# A nanobody against an inositol dehydrogenase

The target, from Novipirellula artificiosorum inositol 2-dehydrogenase/D-chiro-inositol 3-dehydrogenase: MGDQANAPANDKITLATIGNGKMMGGSHLPHFVNMPEIQVVAVCDVDTNRRDEAKRIVDQAYGNGDCETYVDYHDILARDDIDAVAIGTPGHWHV

The starting nanobody: QVQLVESGGGLVQPGGSLRLSCAASGIDIRDSWYGWYRQAPGKQRELVARSLDDGSAVYADSVKGRFTISRDNDKSTVYLQMNSLKPEDTAVYYCNILGRIESTTILITSWGQGTQVTVSS

Backbone model:
Amino acid sequence: MGDQANAPANDKITLATIGNGKMMGGSHLPHFVNMPEIQVVAVCDVDTNRRDEAKRIVDQAYGNGDCETYVDYHDILARDDIDAVAIGTPGHWHV
Amino acid sequence: QVQLVESGGGLVQPGGSLRLSCAASGIDIRDSWYGWYRQAPGKQRELVARSLDDGSAVYADSVKGRFTISRDNDKSTVYLQMNSLKPEDTAVYYCNILGRIESTTILITSWGQGTQVTVSS
Repeated sequence: MGDQANAPANDKITLATIGNGKMMGGSHLPHFVNMPEIQVVAVCDVDTNRRDEAKRIVDQAYGNGDCETYVDYHDILARDDIDAVAIGTPGHWHV
Repeated sequence: QVQLVESGGGLVQPGGSLRLSCAASGIDIRDSWYGWYRQAPGKQRELVARSLDDGSAVYADSVKGRFTISRDNDKSTVYLQMNSLKPEDTAVYYCNILGRIESTTILITSWGQGTQVTVSS
């Protein structure tokens, strides 16, 4: 069963990442995209380089270009189709 | 099972006040991130207020000085105090909580079903 951005019979947990520093980009995000129960649909970072690299990791793992990028994490939280959020570094998201 | 039940909406005149409540069960709100969003007809859901880890809050520019987010840990309830209400505040208001279900970096988003706020004469 493939993709799940809505809730069909093959439900995956839709995930967005917020904060894509070294730990998130180097360990967590590659791990998430290899989990069959998770669909990473969005990545968020104020830093353009980290944001672009996070998108590249997801798109390459899925073989497409569908991952959306965000600068402001409130835009991720406003989406009603995201089931879970992974927080990369607490310091980046407290201000 | 996390459940969020919003209440406190209703019809109010411009300049009036309302206090929205979001009763949360199945989660310890002391360790959760919480916020209020709203959606007016034909518009995208937008941030109204959100707590930060340092105990402060972020507000949309359109509500700063008029709205205050807070919580009561003993009642497991999140609040939005809305003062000096304007017709443009008319929307369905949604409670949002990001809860940690285990010792993980993943937080589960939970939404209430919303409560209608209507500001008109």

Numbering is sequential along each chain and follows no antibody scheme. At the start, the binder's CDR3 runs beside the target's A84–I87 strand, hydrogen-bonding to the backbone of D83, V85 and I87. Framework and CDR2 residues cover the helix carrying target H74, L77 and A78, while binder W33 and D53 reach the area of target W93 and H94.

All structures and effects here come from computer prediction, and real binding may differ. Each variant is compared with the working design, the best so far, which is initially the starting nanobody.

## The CDR3 strand and the CDR2 loop

Is T109->Y in CDR3 likely to strengthen binding? No, it probably weakens it greatly. Binder T109 hydrogen-bonds to the backbone of target I82 and D83 and rests against D83 and A84. With tyrosine, no reliable complex is predicted. A small hydroxyl side chain can tuck against a backbone where a large ring probably cannot.

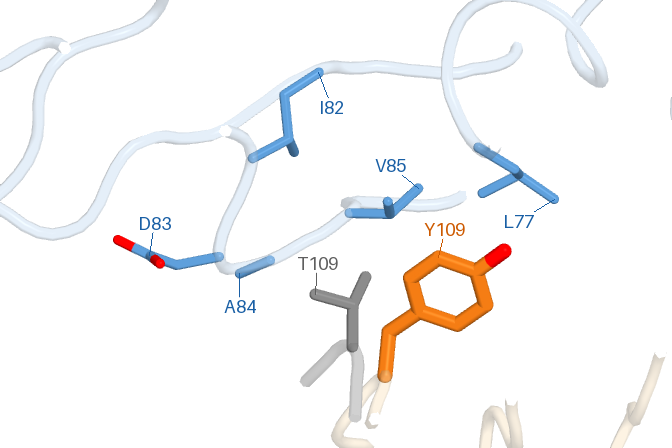
T109->Y laid onto the earlier pose near target I82, D83 and A84, with the old side chain gray, the new one orange and the target blue. Dashes in these pictures mark polar contacts in a single prediction; the description keeps to bonds found in a majority of the models.

Do L52->A and L107->I together make a stronger binder, a weaker one, or no change? A much weaker one is predicted, with no dependable placement on the target. Binder L52 in CDR2 only grazes target Y73 and W93, whereas L107 in CDR3 pairs with the backbone of target V85 and lies against I87. Branching near the backbone might disturb that fit, but either substitution could be responsible.

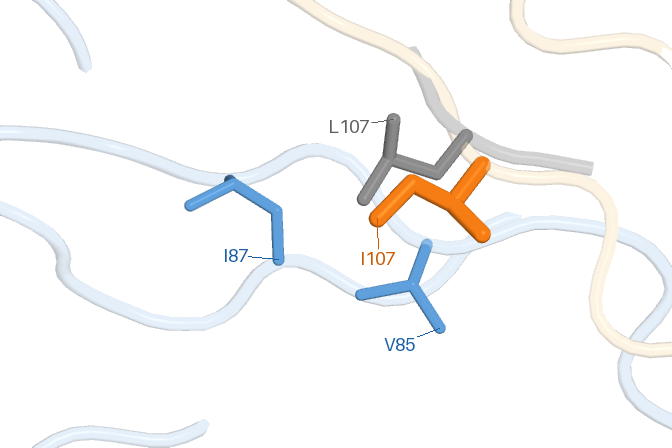
L107->I beside target V85 and I87.

With R50->K and L52->P in CDR2, would the binder hold the target more firmly? No, less firmly, by the prediction. Binder R50 lies against target H74 and L77, and L52 skims Y73 and W93; the variant's position is uncertain. Lysine keeps the charge but lacks arginine's flat end, and proline constrains the backbone, so either could matter.

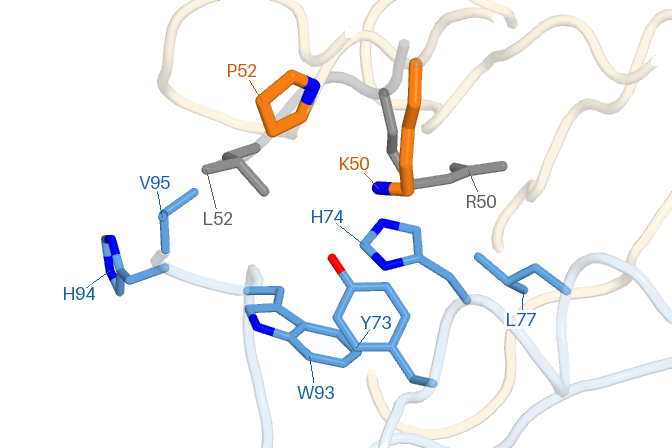
R50->K and L52->P near target Y73, H74, L77 and W93.

Are R50->S in CDR2 and T105->V in CDR3 likely to improve binding? No, they are probably neutral together. Binder S50 trades arginine's packing for a hydrogen bond to target H74. Binder V105 keeps the backbone bond to target I87 and adds contact with A86. Binder W33, L98 and W111 also gain contacts, with target I87, V85 and L77 respectively, yet the extra contacts bring no clear advantage.

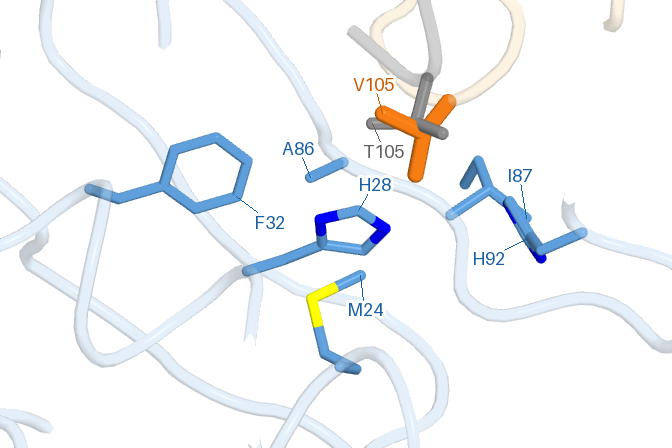
T105->V near target F32, A86 and I87.

Where does D53->H in CDR2 belong: stronger, weaker or unchanged? Far weaker, in the model. Binder D53 touches and hydrogen-bonds to target H94, while the histidine variant finds no convincing pose. A compact carboxylate is a good hydrogen-bond acceptor for histidine, and a bulkier ring may be unable to reproduce its geometry.

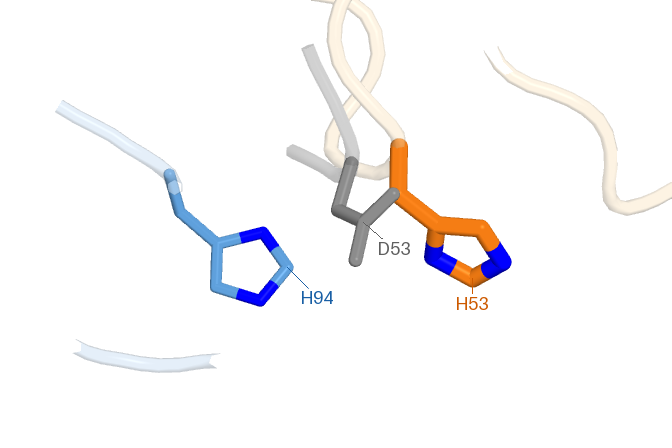
D53->H laid onto the earlier pose beside target H94.

## The target strand and its neighboring helix

Would I108->E in CDR3 give a firmer hold? No, a much looser one is expected. Binder I108 has only slight contact with target D83 and A84, yet with glutamate the complex cannot be modelled reliably. The new charge may repel target D83, or isoleucine may be helping CDR3 keep its extended shape.

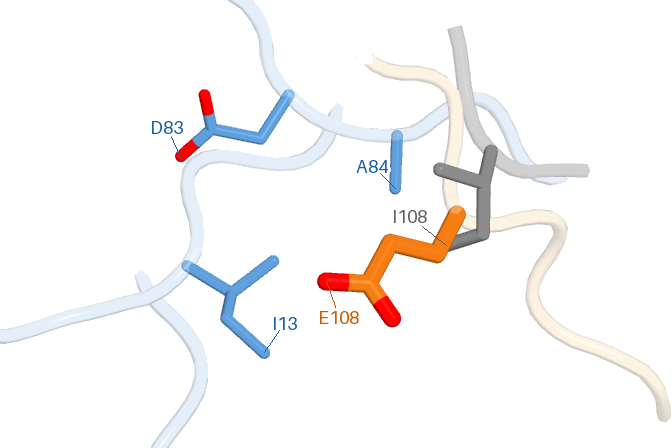
I108->E near target I13, D83 and A84.

Is L98->D in CDR3 likely to strengthen binding? No, it probably weakens it. Binder L98 sits against target L77, and the aspartate variant has no trustworthy pose. The likely cost is replacing a hydrophobic contact with a charge that must shed water and gets no partner in return.

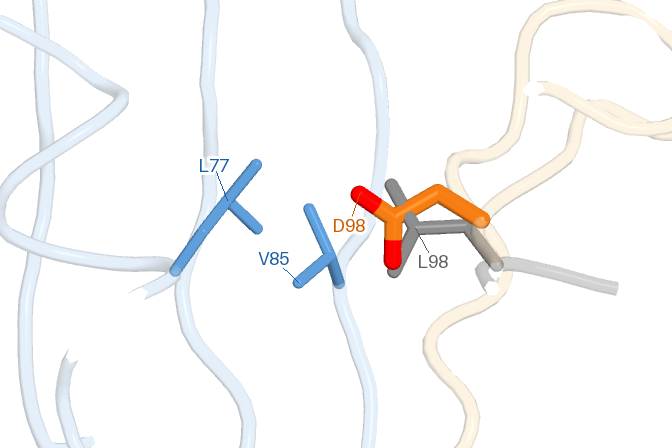
L98->D laid onto the earlier pose near target L77 and V85.

Is the pair R50->K and L107->E stronger, weaker or the same? Much weaker, as computed, with no settled placement. Binder R50 covers target H74 and L77, and L107 meets target V85 and I87. Glutamate is a poor chemical match for that nonpolar strand, although lysine's share of the loss cannot be separated.

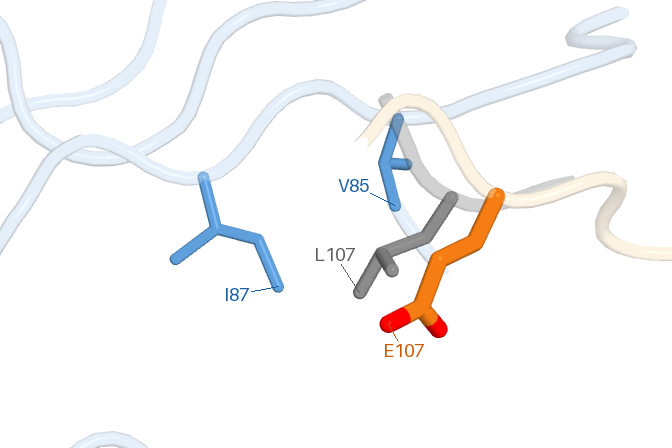
L107->E beside target V85 and I87.

With R50->L in CDR2, would the binder grip more firmly? Yes, the predicted grip is far firmer, and this becomes the working design. Arginine lies against target H74 and L77, whereas leucine keeps substantial contact only with L77. Binder W33 gains contacts with target L77 and I87, while binder L98 loses its contact with L77.

An uncharged side chain plausibly suits this hydrophobic patch and lets the tryptophan settle in. Removing the charge may not be the whole explanation, since serine here, paired with T105->V, changes little.

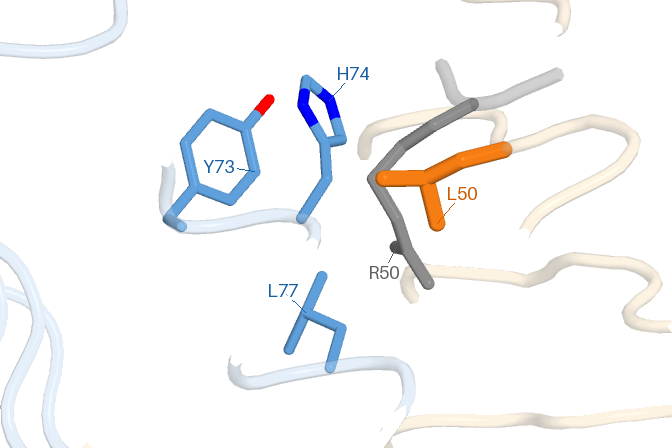
R50->L near target Y73, H74 and L77.

Are V58->H in CDR2 and L107->I in CDR3 likely to help binding? No, they probably weaken it sharply. Binder V58 just brushes target H74, and L107 holds the strand at target V85 and I87; the variant yields no credible complex. Both variants containing I107 fare badly, which casts suspicion on it, but each carries another substitution.

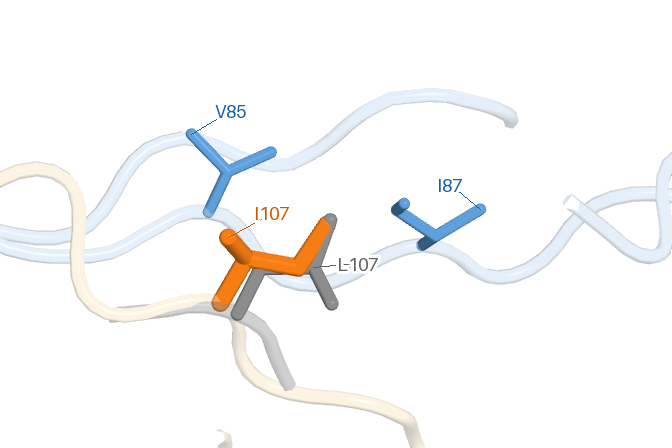
L107->I next to target V85 and I87.

How should I108->F in CDR3 be classed: stronger, weaker or unchanged? Much weaker, according to the prediction. The light contact of binder I108 with target D83 and A84 gives way to an uncertain pose. Phenylalanine is uncharged, so repulsion cannot explain both losses at this position. Isoleucine's shape may be what counts, though its sparse contacts do not show why.

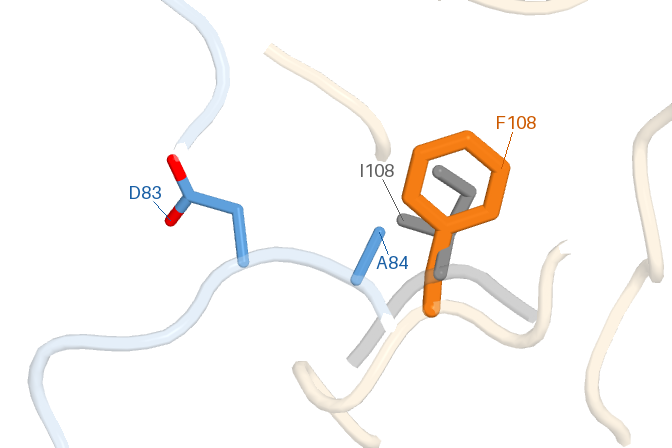
I108->F beside target D83 and A84.

Would L107->Y in CDR3 tighten the hold? Yes, the modelled hold is firmer, and Y107 joins L50 in the working design. Like leucine, tyrosine pairs with the backbone of target V85 and rests on I87, while binder L50 eases away from target L77. No added contact explains the gain, but a broad ring may cover I87 better.

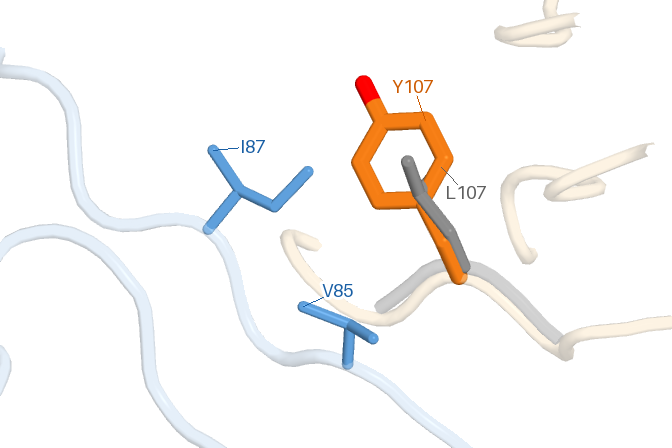
L107->Y against target V85 and I87.

Are N96->D and Y107->F, both in CDR3, likely to strengthen binding? No, they probably weaken it greatly, and no reliable pose emerges. Binder N96 lies at the edge of target L77, and Y107 engages target V85 and I87. The variant both puts a charge near a hydrophobic residue and removes a hydroxyl, so it does not establish that the hydroxyl is needed.

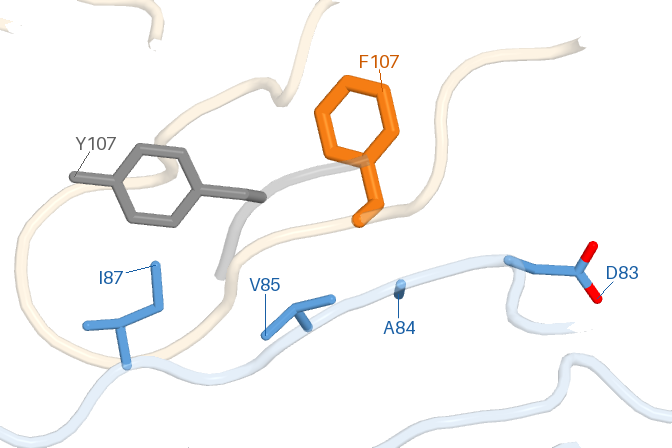
Y107->F laid onto the earlier pose near target V85 and I87.

Do L50->R in CDR2 and T105->Y in CDR3 give stronger, weaker or unchanged binding? Weaker binding is predicted. Binder Y105 keeps the backbone bond to target I87, reaches M24, H28, F32 and A86, and hydrogen-bonds to H28. Where binder L50 only skims the helix, R50 presses on target H74 and L77, and binder L98 and W111 pick up target L77 and A78.

However, binder W33 loses target L77 and I87, the contacts it gains with R50->L. Restoring arginine may therefore outweigh the additions, leaving tyrosine's own effect unknown.

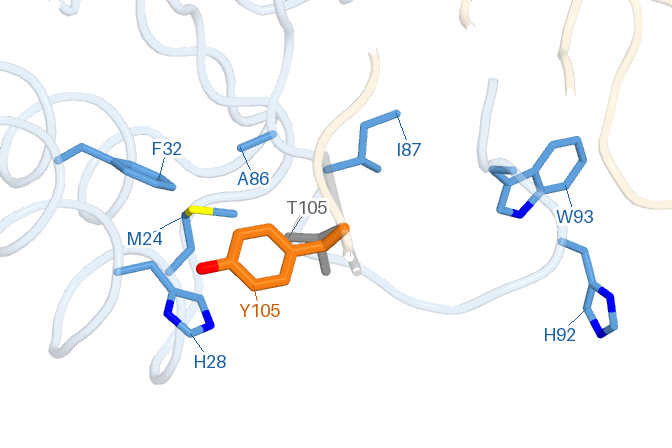
T105->Y among target M24, H28, F32, A86 and I87.

## Along CDR3

With I106->V, would the binder hold on more firmly? No, about as firmly as before, in the model. Binder I106 touches target F32 and A86, and the shorter valine keeps only F32. The A86 contact seems dispensable, and the working design retains isoleucine.

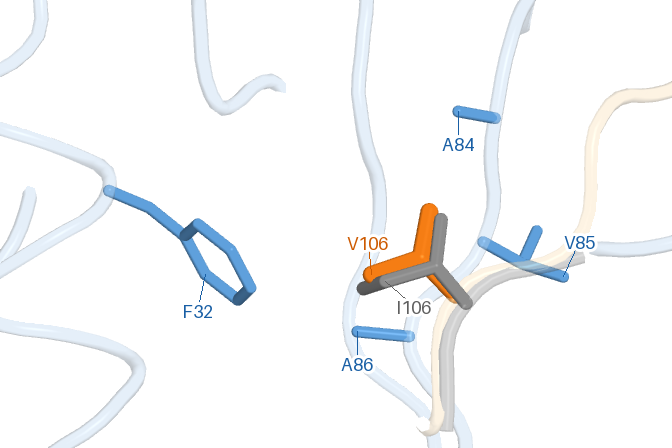
I106->V near target F32 and A86.

Are T105->N and T109->S likely to strengthen binding? Yes, likely, and both enter the working design. Binder N105 keeps the backbone pairing with target I87 and adds a side-chain hydrogen bond to that residue's backbone. Binder S109 retains the backbone pairing with target D83 but gives up threonine's other contacts with I82 and D83.

Binder R45, L98 and W111 also gain contact with target D80, L77 and A78 respectively. Asparagine may secure one end of the strand while serine lets the other settle, but neither is tested alone.

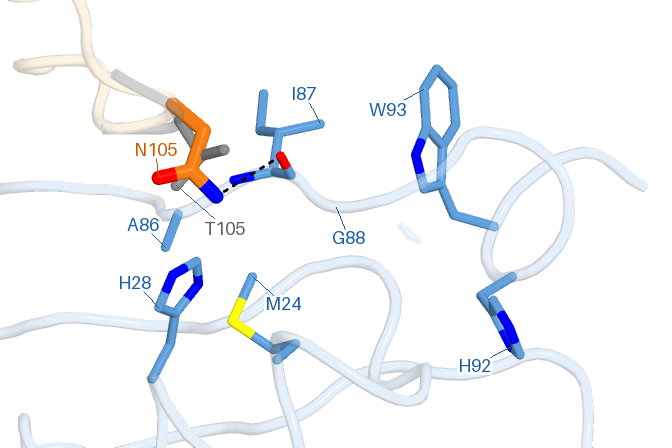
T105->N near target A86, I87 and G88.

Does G99->Q count as stronger, weaker or no change? No appreciable change is predicted. Neither glycine nor glutamine at binder position 99 makes lasting contact with the target, which probably explains the tolerance. The working design keeps glycine.

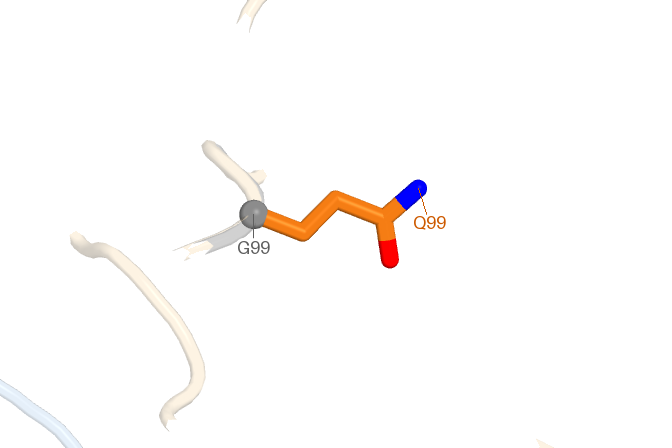
G99->Q, with no target residue close enough to be drawn.

## The whole interface

The best design carries R50->L, T105->N, L107->Y and T109->S. It has a confidently modelled interface and is predicted to bind far better than the starting nanobody.

Its sequence: QVQLVESGGGLVQPGGSLRLSCAASGIDIRDSWYGWYRQAPGKQRELVALSLDDGSAVYADSVKGRFTISRDNDKSTVYLQMNSLKPEDTAVYYCNILGRIESTNIYISSWGQGTQVTVSS

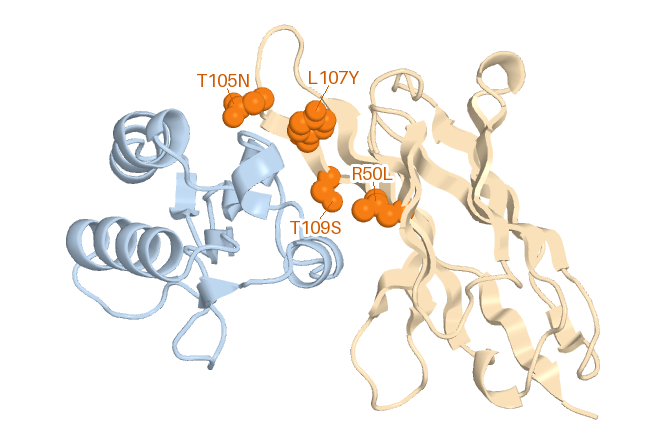
The final complex, with the target pale blue, the binder pale orange and side chains that differ from the start as orange spheres.

The predictions favor a CDR3 that pairs with the target backbone at D83, V85 and I87. On the binder, that goes with asparagine at 105 combined with serine at 109, isoleucine or valine at 106 against target F32, tyrosine at 107 over target I87, and isoleucine at 108.

They also favor hydrophobic cover for the patch around target Y73, L77, V85, I87 and W93, supplied by binder W33, Y37, L50, L52 and L98. Leucine in place of arginine at 50 gives the largest predicted gain. At the margins, binder L47 meets target H74, W111 rests on target A78 and D80, and R45 forms a salt bridge with D80.

The predictions argue against aspartate at binder position 98, glutamate or phenylalanine at 108, and tyrosine at 109. Histidine at 53 also fares badly, although the best design no longer shows the D53 bond to target H94. Isoleucine or glutamate at 107 and lysine at 50 are suspect, but only from paired substitutions. On this target, a well-fitted strand and a nonpolar core appear to matter more than simply adding contacts.